Editing a minibinder against an archaeal prefoldin subunit

The target is prefoldin subunit beta from Archaea: MNPGPCGITGEPMAQIDQLQLVVAEVQAARQQVSSVRAQVQELEGTIVAVESQPEDMALHRQMGGVLIEVADRAALLADLNETLASLKVHLERFSEREKQLIQTYDELKQSLQGAQE

The starting binder has 71 residues: MSSSVLKELKKQAIQRYERTKKSLEQLEKNFANDPNISKEEAESLLKAFRKRLAFYEDKIKSLDNGNVYVY

Predicted complex (target, then binder):
Amino acid sequence: MNPGPCGITGEPMAQIDQLQLVVAEVQAARQQVSSVRAQVQELEGTIVAVESQPEDMALHRQMGGVLIEVADRAALLADLNETLASLKVHLERFSEREKQLIQTYDELKQSLQGAQE
Amino acid sequence: MSSSVLKELKKQAIQRYERTKKSLEQLEKNFANDPNISKEEAESLLKAFRKRLAFYEDKIKSLDNGNVYVY
Repeated sequence: MNPGPCGITGEPMAQIDQLQLVVAEVQAARQQVSSVRAQVQELEGTIVAVESQPEDMALHRQMGGVLIEVADRAALLADLNETLASLKVHLERFSEREKQLIQTYDELKQSLQGAQE
Repeated sequence: MSSSVLKELKKQAIQRYERTKKSLEQLEKNFANDPNISKEEAESLLKAFRKRLAFYEDKIKSLDNGNVYVY
């Protein structure tokens, strides 16, 4: 839309500019949450798969001409779980920030609706 | 055993690597101009994503050597 019909007084215009800034912040926050959530979900699936792997798989795969390298399952799981814990903390923080930004957007939008008298 | 399984595992690892790399680049751009995230929080999250990239890179290298991970 046009930069606008900036009137004589700018308080509703200032709130519309702030709403546009909050929309951009919401979009950025949604992208951040989406990125971290995808990694959390993928990592959770990886951990389940590693935990479900049969203990004798290395010997079985070697006989089939394909080598399976499971050198230290416990160390792998510990590292994956440590990374998962870190990502979950970030996901919680970003999800809360996204929630607060959406509430700010809703409040500004409602304020603009009420100011149109 | 089937080289198609190894090919599919490598294809998936490469796709996950590339998706993670794209997310990391976008996060770096977002944090460069974001006054609402602390430098410490940003660096901690970027470190976690770089660890995920290193994991996929190592998995791809292992698959290139004929090693098969079932995850």

The site is mostly helical, mixing the target's nonpolar Val36, Leu43, Leu87 and Phe94 with polar residues such as Gln32, Gln39 and Glu42. The binder meets it with two helices, the loop between them and its tail. All structures and outcomes here come from computational models of the interface, and none is measured. Edits always name binder residues, and each mutant is compared with the parent sequence, the best design up to that point.

1. Ala48, in the binder's second helix, touches target Leu87. What does Ala48Leu do? Prediction: binding is stronger, and this mutant becomes the parent sequence. Leucine reaches target Ser86 as well as Leu87. The longer nonpolar side chain probably fills space that alanine leaves empty, outweighing a lost backbone hydrogen bond between binder Leu45 and target His90.

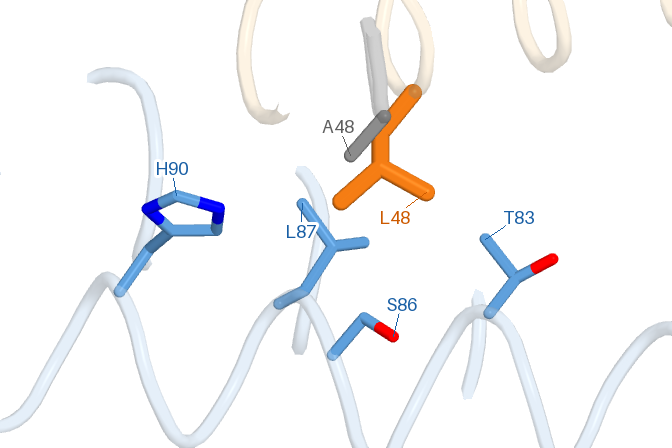
Ala48Leu beside target Ser86, Leu87 and His90, with the old side chain gray, the new one orange and target residues blue. Each close-up shows one of several predicted models, with close polar atoms joined by dashes; the text goes by what most predictions agree on, which may be fewer bonds.

2. Lys7 in the first helix has no lasting contact. In the loop, Asp34 grazes target Gln32 and Asn36 grazes target Glu25 and Arg97, while the tail's Tyr71 rests on target Val50 and Leu76. How do Lys7Glu, Asp34Ser, Asn36Asp and Tyr71Trp fare together? Prediction: binding is improved, and all four edits join the parent sequence. Ser34 hydrogen-bonds to target Gln32, and Asp36 forms a salt bridge with target Arg97 despite the like charge of target Glu25 nearby. Glu7 has no steady partner, and Trp71 keeps only target Val50. The loop's new bonds are a plausible cause, but this mutant cannot apportion the credit.

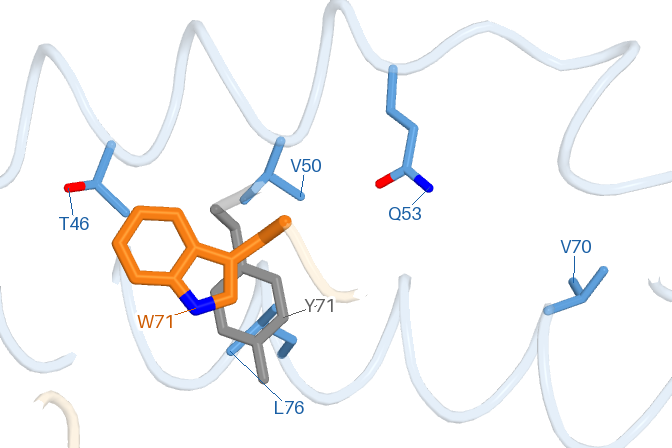
Tyr71Trp with target Thr46, Val50, Gln53 and Leu76.

3. Leu27, in the first helix, lies against target Gln32 and Ser35. How does Leu27His compare? Prediction: the mutant ranks lower. Histidine keeps both contacts and adds a hydrogen bond to target Ser35, but binder Phe31 and Ser34 lose target Gln32, and binder Gln26 loses its bond to target Gln31. The polar ring may unsettle its neighbors by more than it gains.

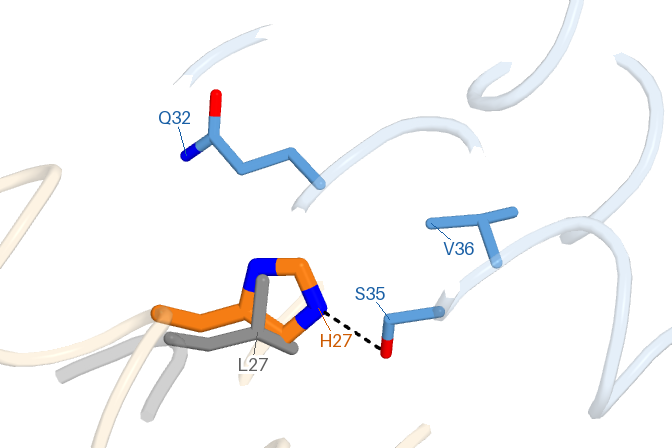
Leu27His with target Gln32, Ser35 and Val36.

4. Leu48 covers target Ser86 and Leu87. What follows from Leu48Ser? Prediction: binding is much weaker. Serine touches only target Leu87, and no other contact changes. It likely leaves the space unfilled while placing a hydroxyl against a nonpolar side chain.

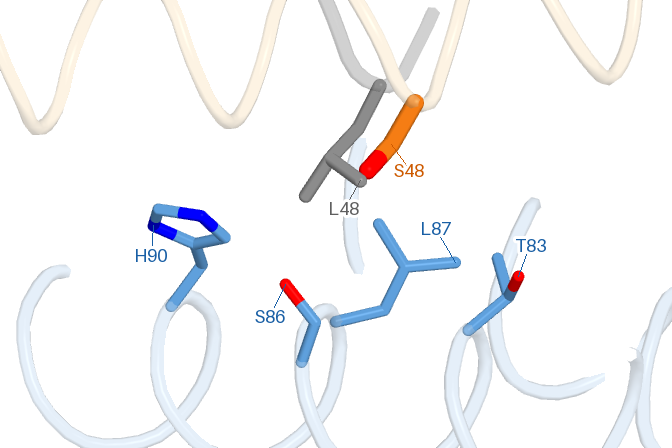
Leu48Ser with target Thr83, Ser86, Leu87 and His90.

5. The loop's Pro35 brushes target Glu25. Along the second helix, Leu45 sits on target Val36, His90 and Phe94, Leu48 on target Ser86 and Leu87, and Phe55 on target Thr46. What about Pro35Ala, Leu45Ala, Leu48Val and Phe55Met? Prediction: binding is greatly reduced. Ala45 loses target Val36, Val48 loses target Ser86, and Met55 only skims target Leu80, while Ala35 changes little. Thinner packing along the helix is the likely cost, though no single edit can be blamed.

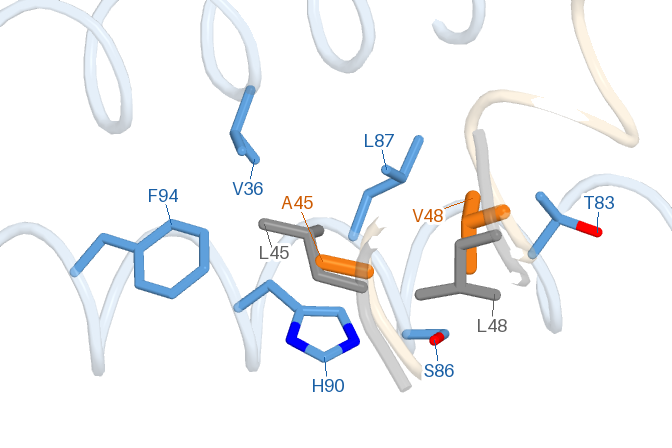
Leu45Ala and Leu48Val with target Val36, Ser86, Leu87, His90 and Phe94.

6. Trp71 rests on target Val50. What happens when Trp71Tyr restores the starting residue? Prediction: binding is essentially unchanged, and the parent sequence keeps tryptophan. Tyrosine touches target Thr46, Val50 and Leu76, while binder Tyr69 loses target Met57. Either ring seems to serve, which suggests that the gain in mutant 2 comes from among its other three edits.

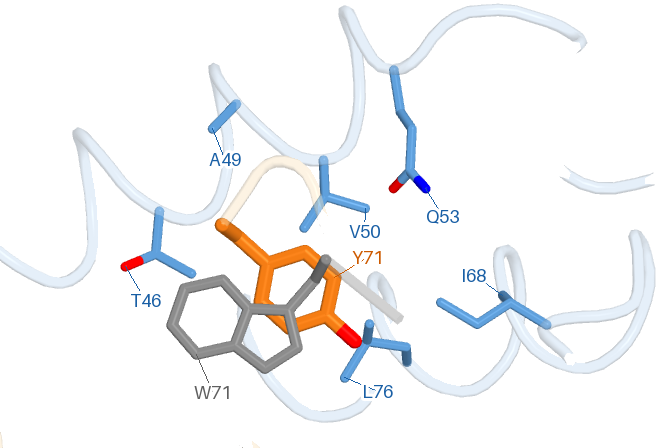
Trp71Tyr with target Thr46, Val50 and Leu76.

7. In the second helix, Glu41 grazes target His90, Arg93 and Phe94, and Ser44 hydrogen-bonds to target His90. Leu45 meets target Val36, His90 and Phe94, and Phe49 meets target Ser35, Val36 and Gln39. What comes of Glu41Tyr, Ser44Ala, Leu45Ala and Phe49Leu? Prediction: the mutant ranks far lower. It has no reliable modelled placement, so new contacts cannot be read. Removing a hydroxyl and shrinking both side chains over target Val36 may strip the center of the interface.

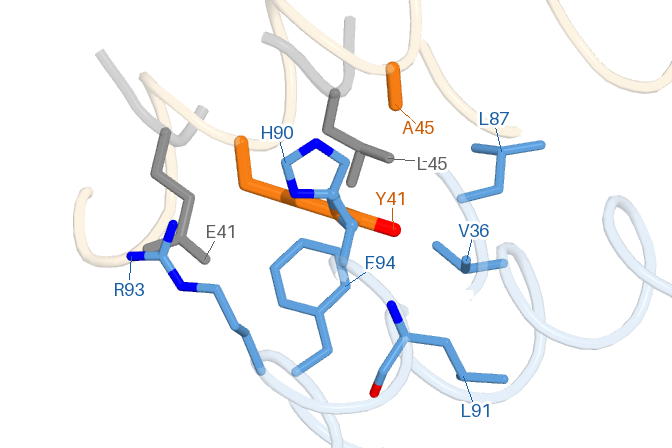
Glu41Tyr and Leu45Ala with target Val36, His90, Arg93 and Phe94.

8. Leu27 touches target Gln32 and Ser35, Ser34 bonds to target Gln32, the loop's Ile37 lies on target Phe94 and Arg97, and Leu48 on target Ser86 and Leu87. How do Leu27Met, Ser34Phe, Ile37Glu and Leu48Met perform? Prediction: binding is far weaker. The binder's position becomes uncertain. Losing the serine hydroxyl and bringing a charge toward target Phe94 could both hurt, but neither is tested alone.

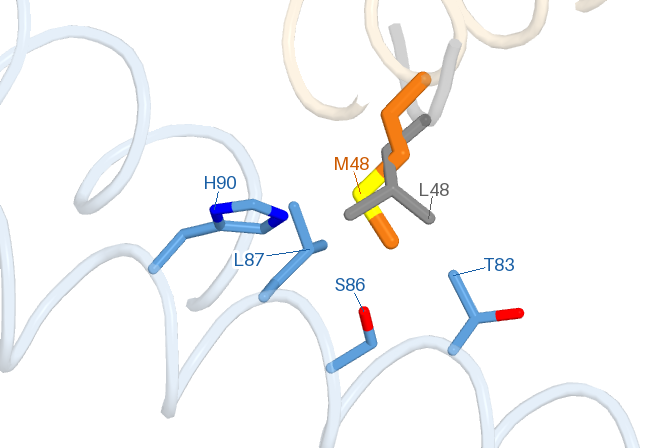
Leu48Met with target Thr83, Ser86, Leu87 and His90.

9. Arg16 in the first helix skims target Glu42 and Thr46, Leu48 covers target Ser86 and Leu87, and the tail's Asn67 has no steady partner. Arg52 in the second helix hydrogen-bonds to target Gln39, pairs with target Glu42 and leans on target Leu43. What is the effect of Arg16Tyr, Leu48Tyr, Arg52Trp and Asn67Lys? Prediction: binding is sharply reduced. No trustworthy arrangement emerges. Both arginines near target Glu42 are gone, and two large rings a turn apart may crowd the interface.

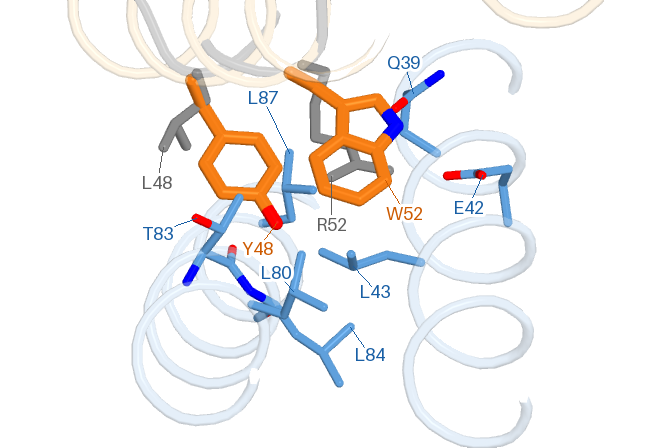
Arg52Trp and Leu48Tyr, laid onto the parent's pose, with target Gln39, Glu42, Leu43 and Leu87.

10. Asp36 sits between target Arg97, its salt-bridge partner, and the similarly charged target Glu25. Where does Asp36Tyr leave the design? Prediction: it binds worse. Tyrosine hydrogen-bonds to target Glu25, touches target Leu101 and makes a backbone hydrogen bond with target Arg97. Yet its salt bridge is gone, as are the bonds from binder Ser34 to target Gln32 and binder Arg52 to target Glu42. Those pairings seem to be worth more than the ring's added surface.

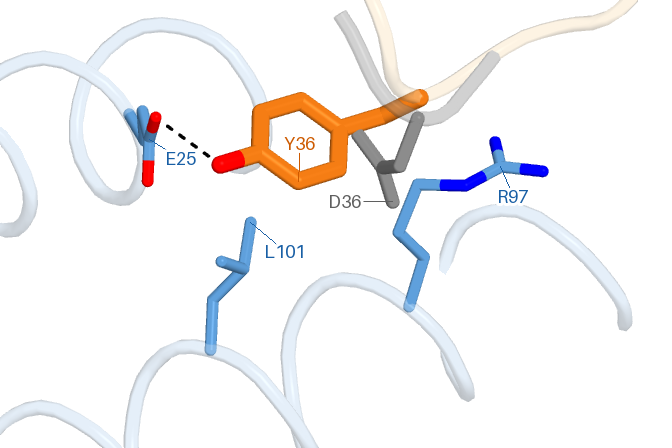
Asp36Tyr with target Glu25, Arg97 and Leu101.

11. Leu27 lies against target Gln32 and Ser35. What does Leu27Val bring? Prediction: binding is much weaker. Valine hardly reaches either residue, binder Ser34 loses target Gln32, and binder Arg52 loses its salt bridge. Being nonpolar is apparently not enough here without leucine's reach.

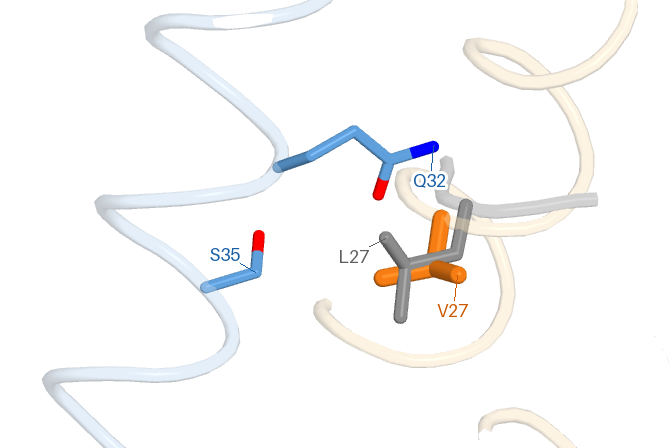
Leu27Val with target Gln32 and Ser35.

12. Leu27 meets target Gln32 and Ser35, and Glu41 grazes target His90, Arg93 and Phe94. Phe49 covers target Ser35, Val36 and Gln39, and Arg52 engages target Gln39, Glu42 and Leu43. How do Leu27Val, Glu41Gly, Phe49Val and Arg52Gln compare? Prediction: the mutant falls far down the ranking. Its docking is unresolved. Leu27Val is already costly alone, and the others remove a ring, remove a salt-bridging charge and put glycine in a helix, any of which could add to the loss.

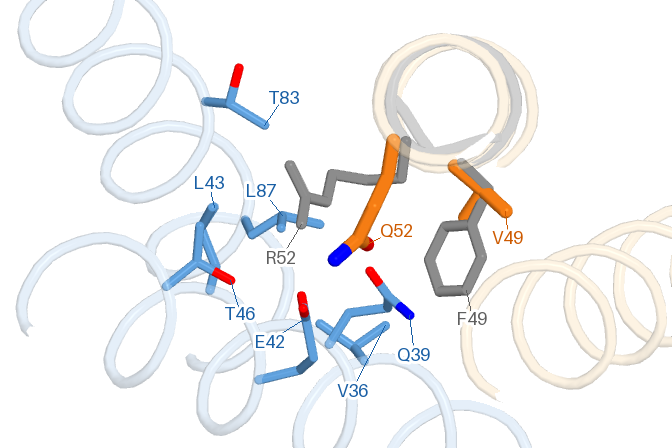
Arg52Gln and Phe49Val, laid onto the parent's pose, with target Val36, Gln39, Glu42 and Leu43.

13. Phe55, late in the second helix, rests on target Thr46. What does Phe55Trp change? Prediction: binding stays about level, and the edit is not carried forward. Tryptophan adds target Leu80, and binder Asp58 and Lys61 both reach target Gln62. There seems to be room for a larger ring, but the contacts do not explain why nothing is gained.

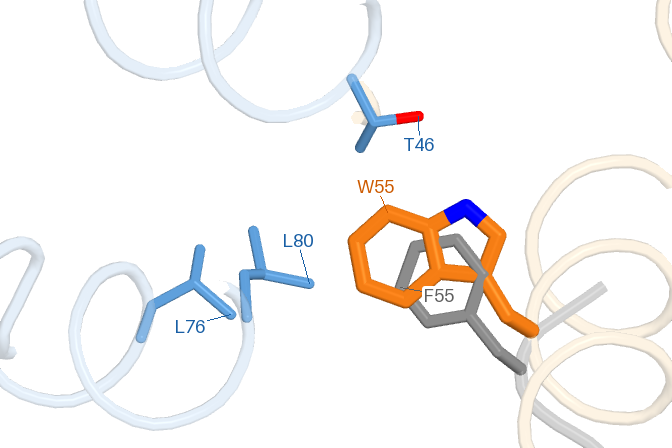
Phe55Trp with target Thr46, Leu76 and Leu80.

14. Ser34 bonds to target Gln32, Asp36 pairs with target Arg97, Leu48 covers target Ser86 and Leu87, and Trp71 touches target Val50. What results from Ser34Asp, Asp36Phe, Leu48Ala and Trp71Phe? Prediction: the mutant binds much worse. Asp34 takes over the salt bridge to target Arg97, Phe36 leans on that arginine, and Phe71 meets target Ala49, Val50 and Gln53. However, Ala48 loses target Ser86, and the first helix sheds contacts with target Gln31, Gln32 and Ser35. Undoing the first mutant's gain probably accounts for part of the drop.

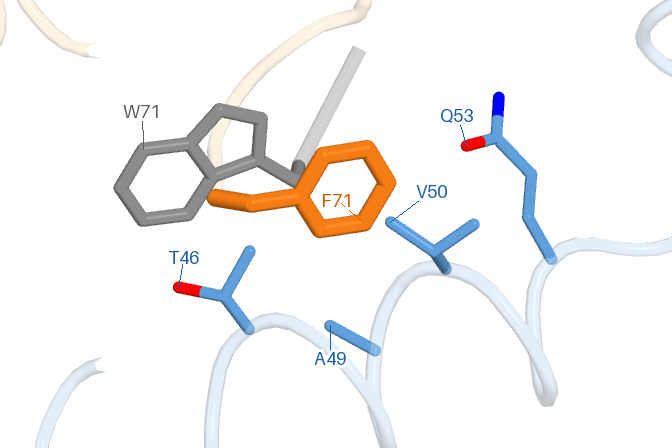
Trp71Phe, with the old binder laid onto the new pose, beside target Ala49, Val50 and Gln53.

15. Leu27 sits against target Gln32 and Ser35. How does Leu27Phe fare? Prediction: binding is greatly reduced. The ring touches target Gln32 and Phe94, the very residues that binder Phe31 now loses, so it appears to displace its neighbor. With histidine and valine also ranking lower, leucine's particular shape seems to matter.

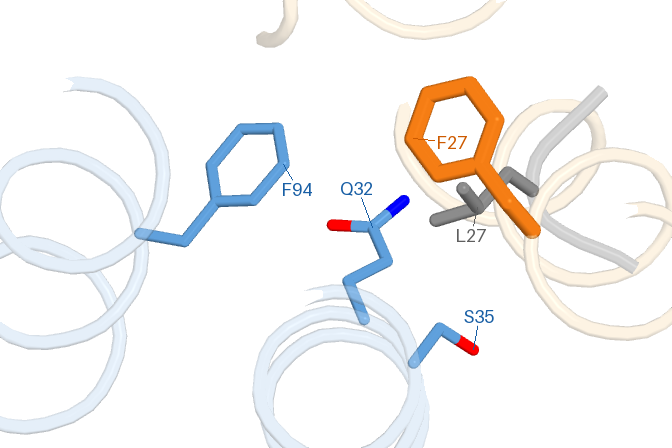
Leu27Phe with target Gln32, Ser35 and Phe94.

16. Leu48 covers target Ser86 and Leu87. What does Leu48Tyr do on its own? Prediction: binding is weaker. Tyrosine touches target Gln39, Thr83 and Leu87, and the binder shifts. Binder Thr20 and Ser34 lose their hydrogen bonds, and binder Ile37 leaves target Arg97. The ring is probably too bulky for the original seating, just as alanine and serine seem too small.

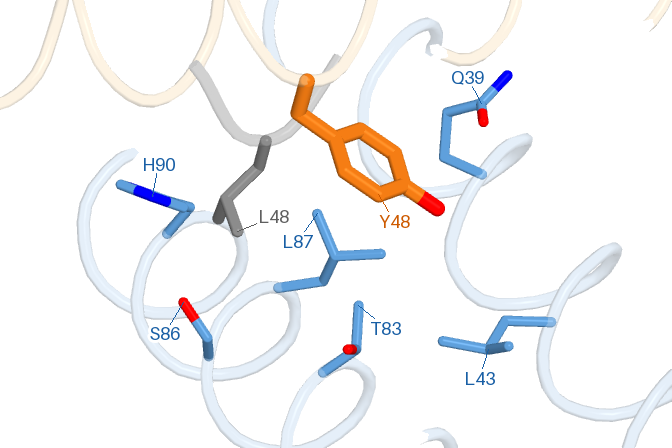
Leu48Tyr with target Gln39, Thr83, Ser86 and Leu87.

17. Asn30 in the first helix touches target Ala28, and Asp36 pairs with target Arg97. Leu45 sits on target Val36, His90 and Phe94, and Tyr56 in the second helix hydrogen-bonds to target Glu42. What follows from Asn30Leu, Asp36Ser, Leu45Asn and Tyr56Glu? Prediction: the mutant ranks far lower. The model cannot place it with confidence. A polar amide on a largely nonpolar patch, a lost salt bridge and an acid facing target Glu42 are all plausible causes.

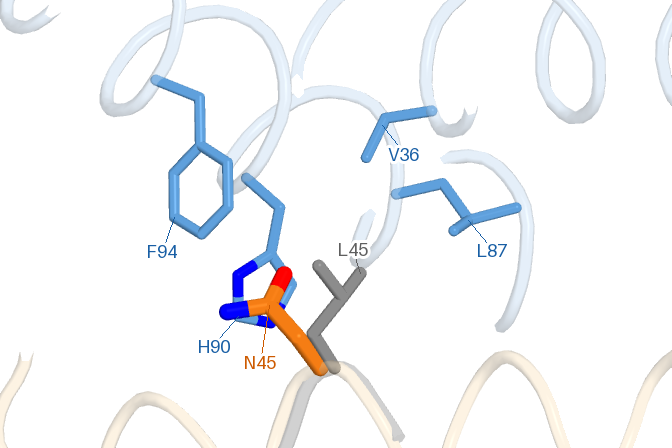
Leu45Asn, laid onto the parent's pose, with target Val36, Leu87, His90 and Phe94.

18. Phe31 in the first helix spans target Gln32 and Phe94, Leu48 covers target Ser86 and Leu87, and Phe49 covers target Ser35, Val36 and Gln39. The binder's Val70 has no lasting contact. What about Phe31Gln, Leu48Ala, Phe49Leu and Val70Phe? Prediction: binding is far weaker. No dependable binding mode appears. Three packing side chains shrink at once, and a new ring in the tail seems unable to compensate.

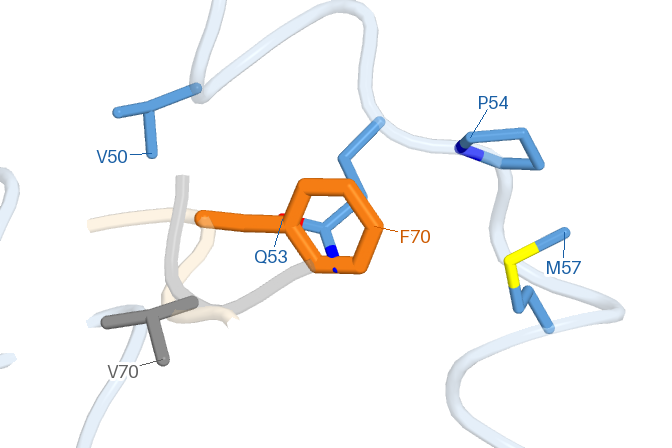
Binder Val70Phe, laid onto the parent's pose, with target Val50, Gln53, Pro54 and Met57.

19. Ser23 in the first helix brushes target Ser35, and Ile37 lies on target Phe94 and Arg97. Phe49 covers target Ser35, Val36 and Gln39, and Arg52 engages target Gln39, Glu42 and Leu43. How do Ser23Ala, Ile37Trp, Phe49Ser and Arg52Tyr perform? Prediction: binding is sharply reduced. Ala23 touches target Gln39, Trp37 bonds to target Gln32, Ser49 to target Gln39, and Tyr52 to target Thr46 and the nearby backbone. These gains likely fail to repay the lost packing at positions 37 and 49, the salt bridge at 52, and the hydrogen bonds of binder Thr20, Gln26 and Ser34.

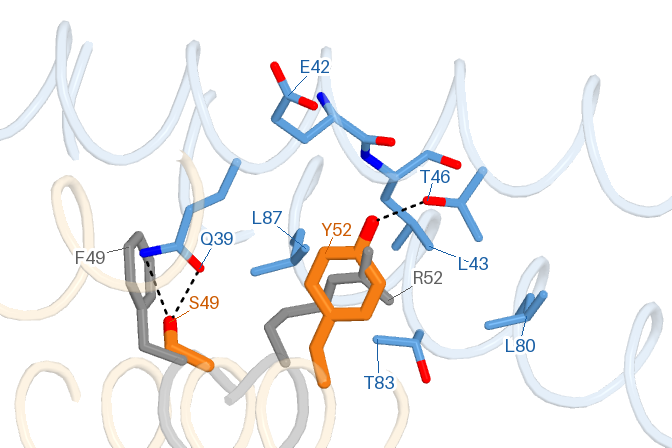
Arg52Tyr and Phe49Ser with target Gln39, Glu42, Leu43 and Thr46.

The best design overall is mutant 2, carrying Lys7Glu, Asp34Ser, Asn36Asp, Ala48Leu and Tyr71Trp. It ranks far above the start, and its interface is modelled with confidence.

Its sequence is: MSSSVLEELKKQAIQRYERTKKSLEQLEKNFANSPDISKEEAESLLKLFRKRLAFYEDKIKSLDNGNVYVW

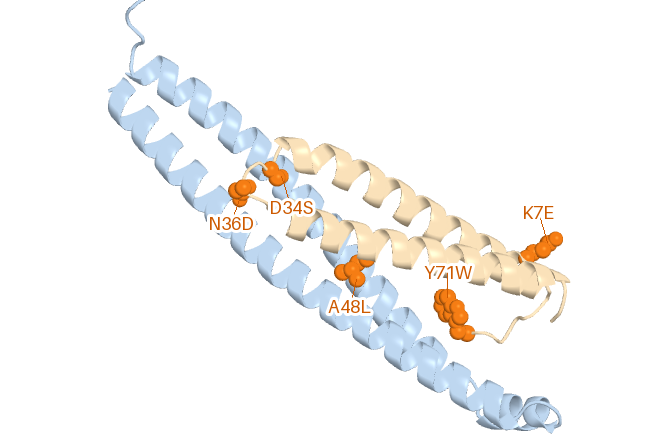
The final complex, with the target pale blue, the binder pale orange and side chains that differ from the start as orange spheres.

Against this target, the predictions favor nonpolar side chains of the right size. The clearest cases are binder Leu48, over target Ser86 and Leu87, and binder Leu27, against target Gln32 and Ser35. Every smaller, more polar or aromatic replacement tested alone at these positions ranks lower. Binder Phe31, Ile37, Leu45 and Phe49 complete the packing around target Val36 and Phe94, though the evidence for them comes only from combined edits.

Around this core, the predictions favor matched polar partners: binder Ser34 for target Gln32, an acid at binder position 36 for target Arg97, and binder Arg52 and Tyr56 for target Glu42. Of these, only position 36 is tested alone. Binder positions 55 and 71 are more tolerant, each accepting either of two aromatic residues. The changes to avoid are those that hollow out the core, put polar groups in it, or add a contact by dislodging the neighbors.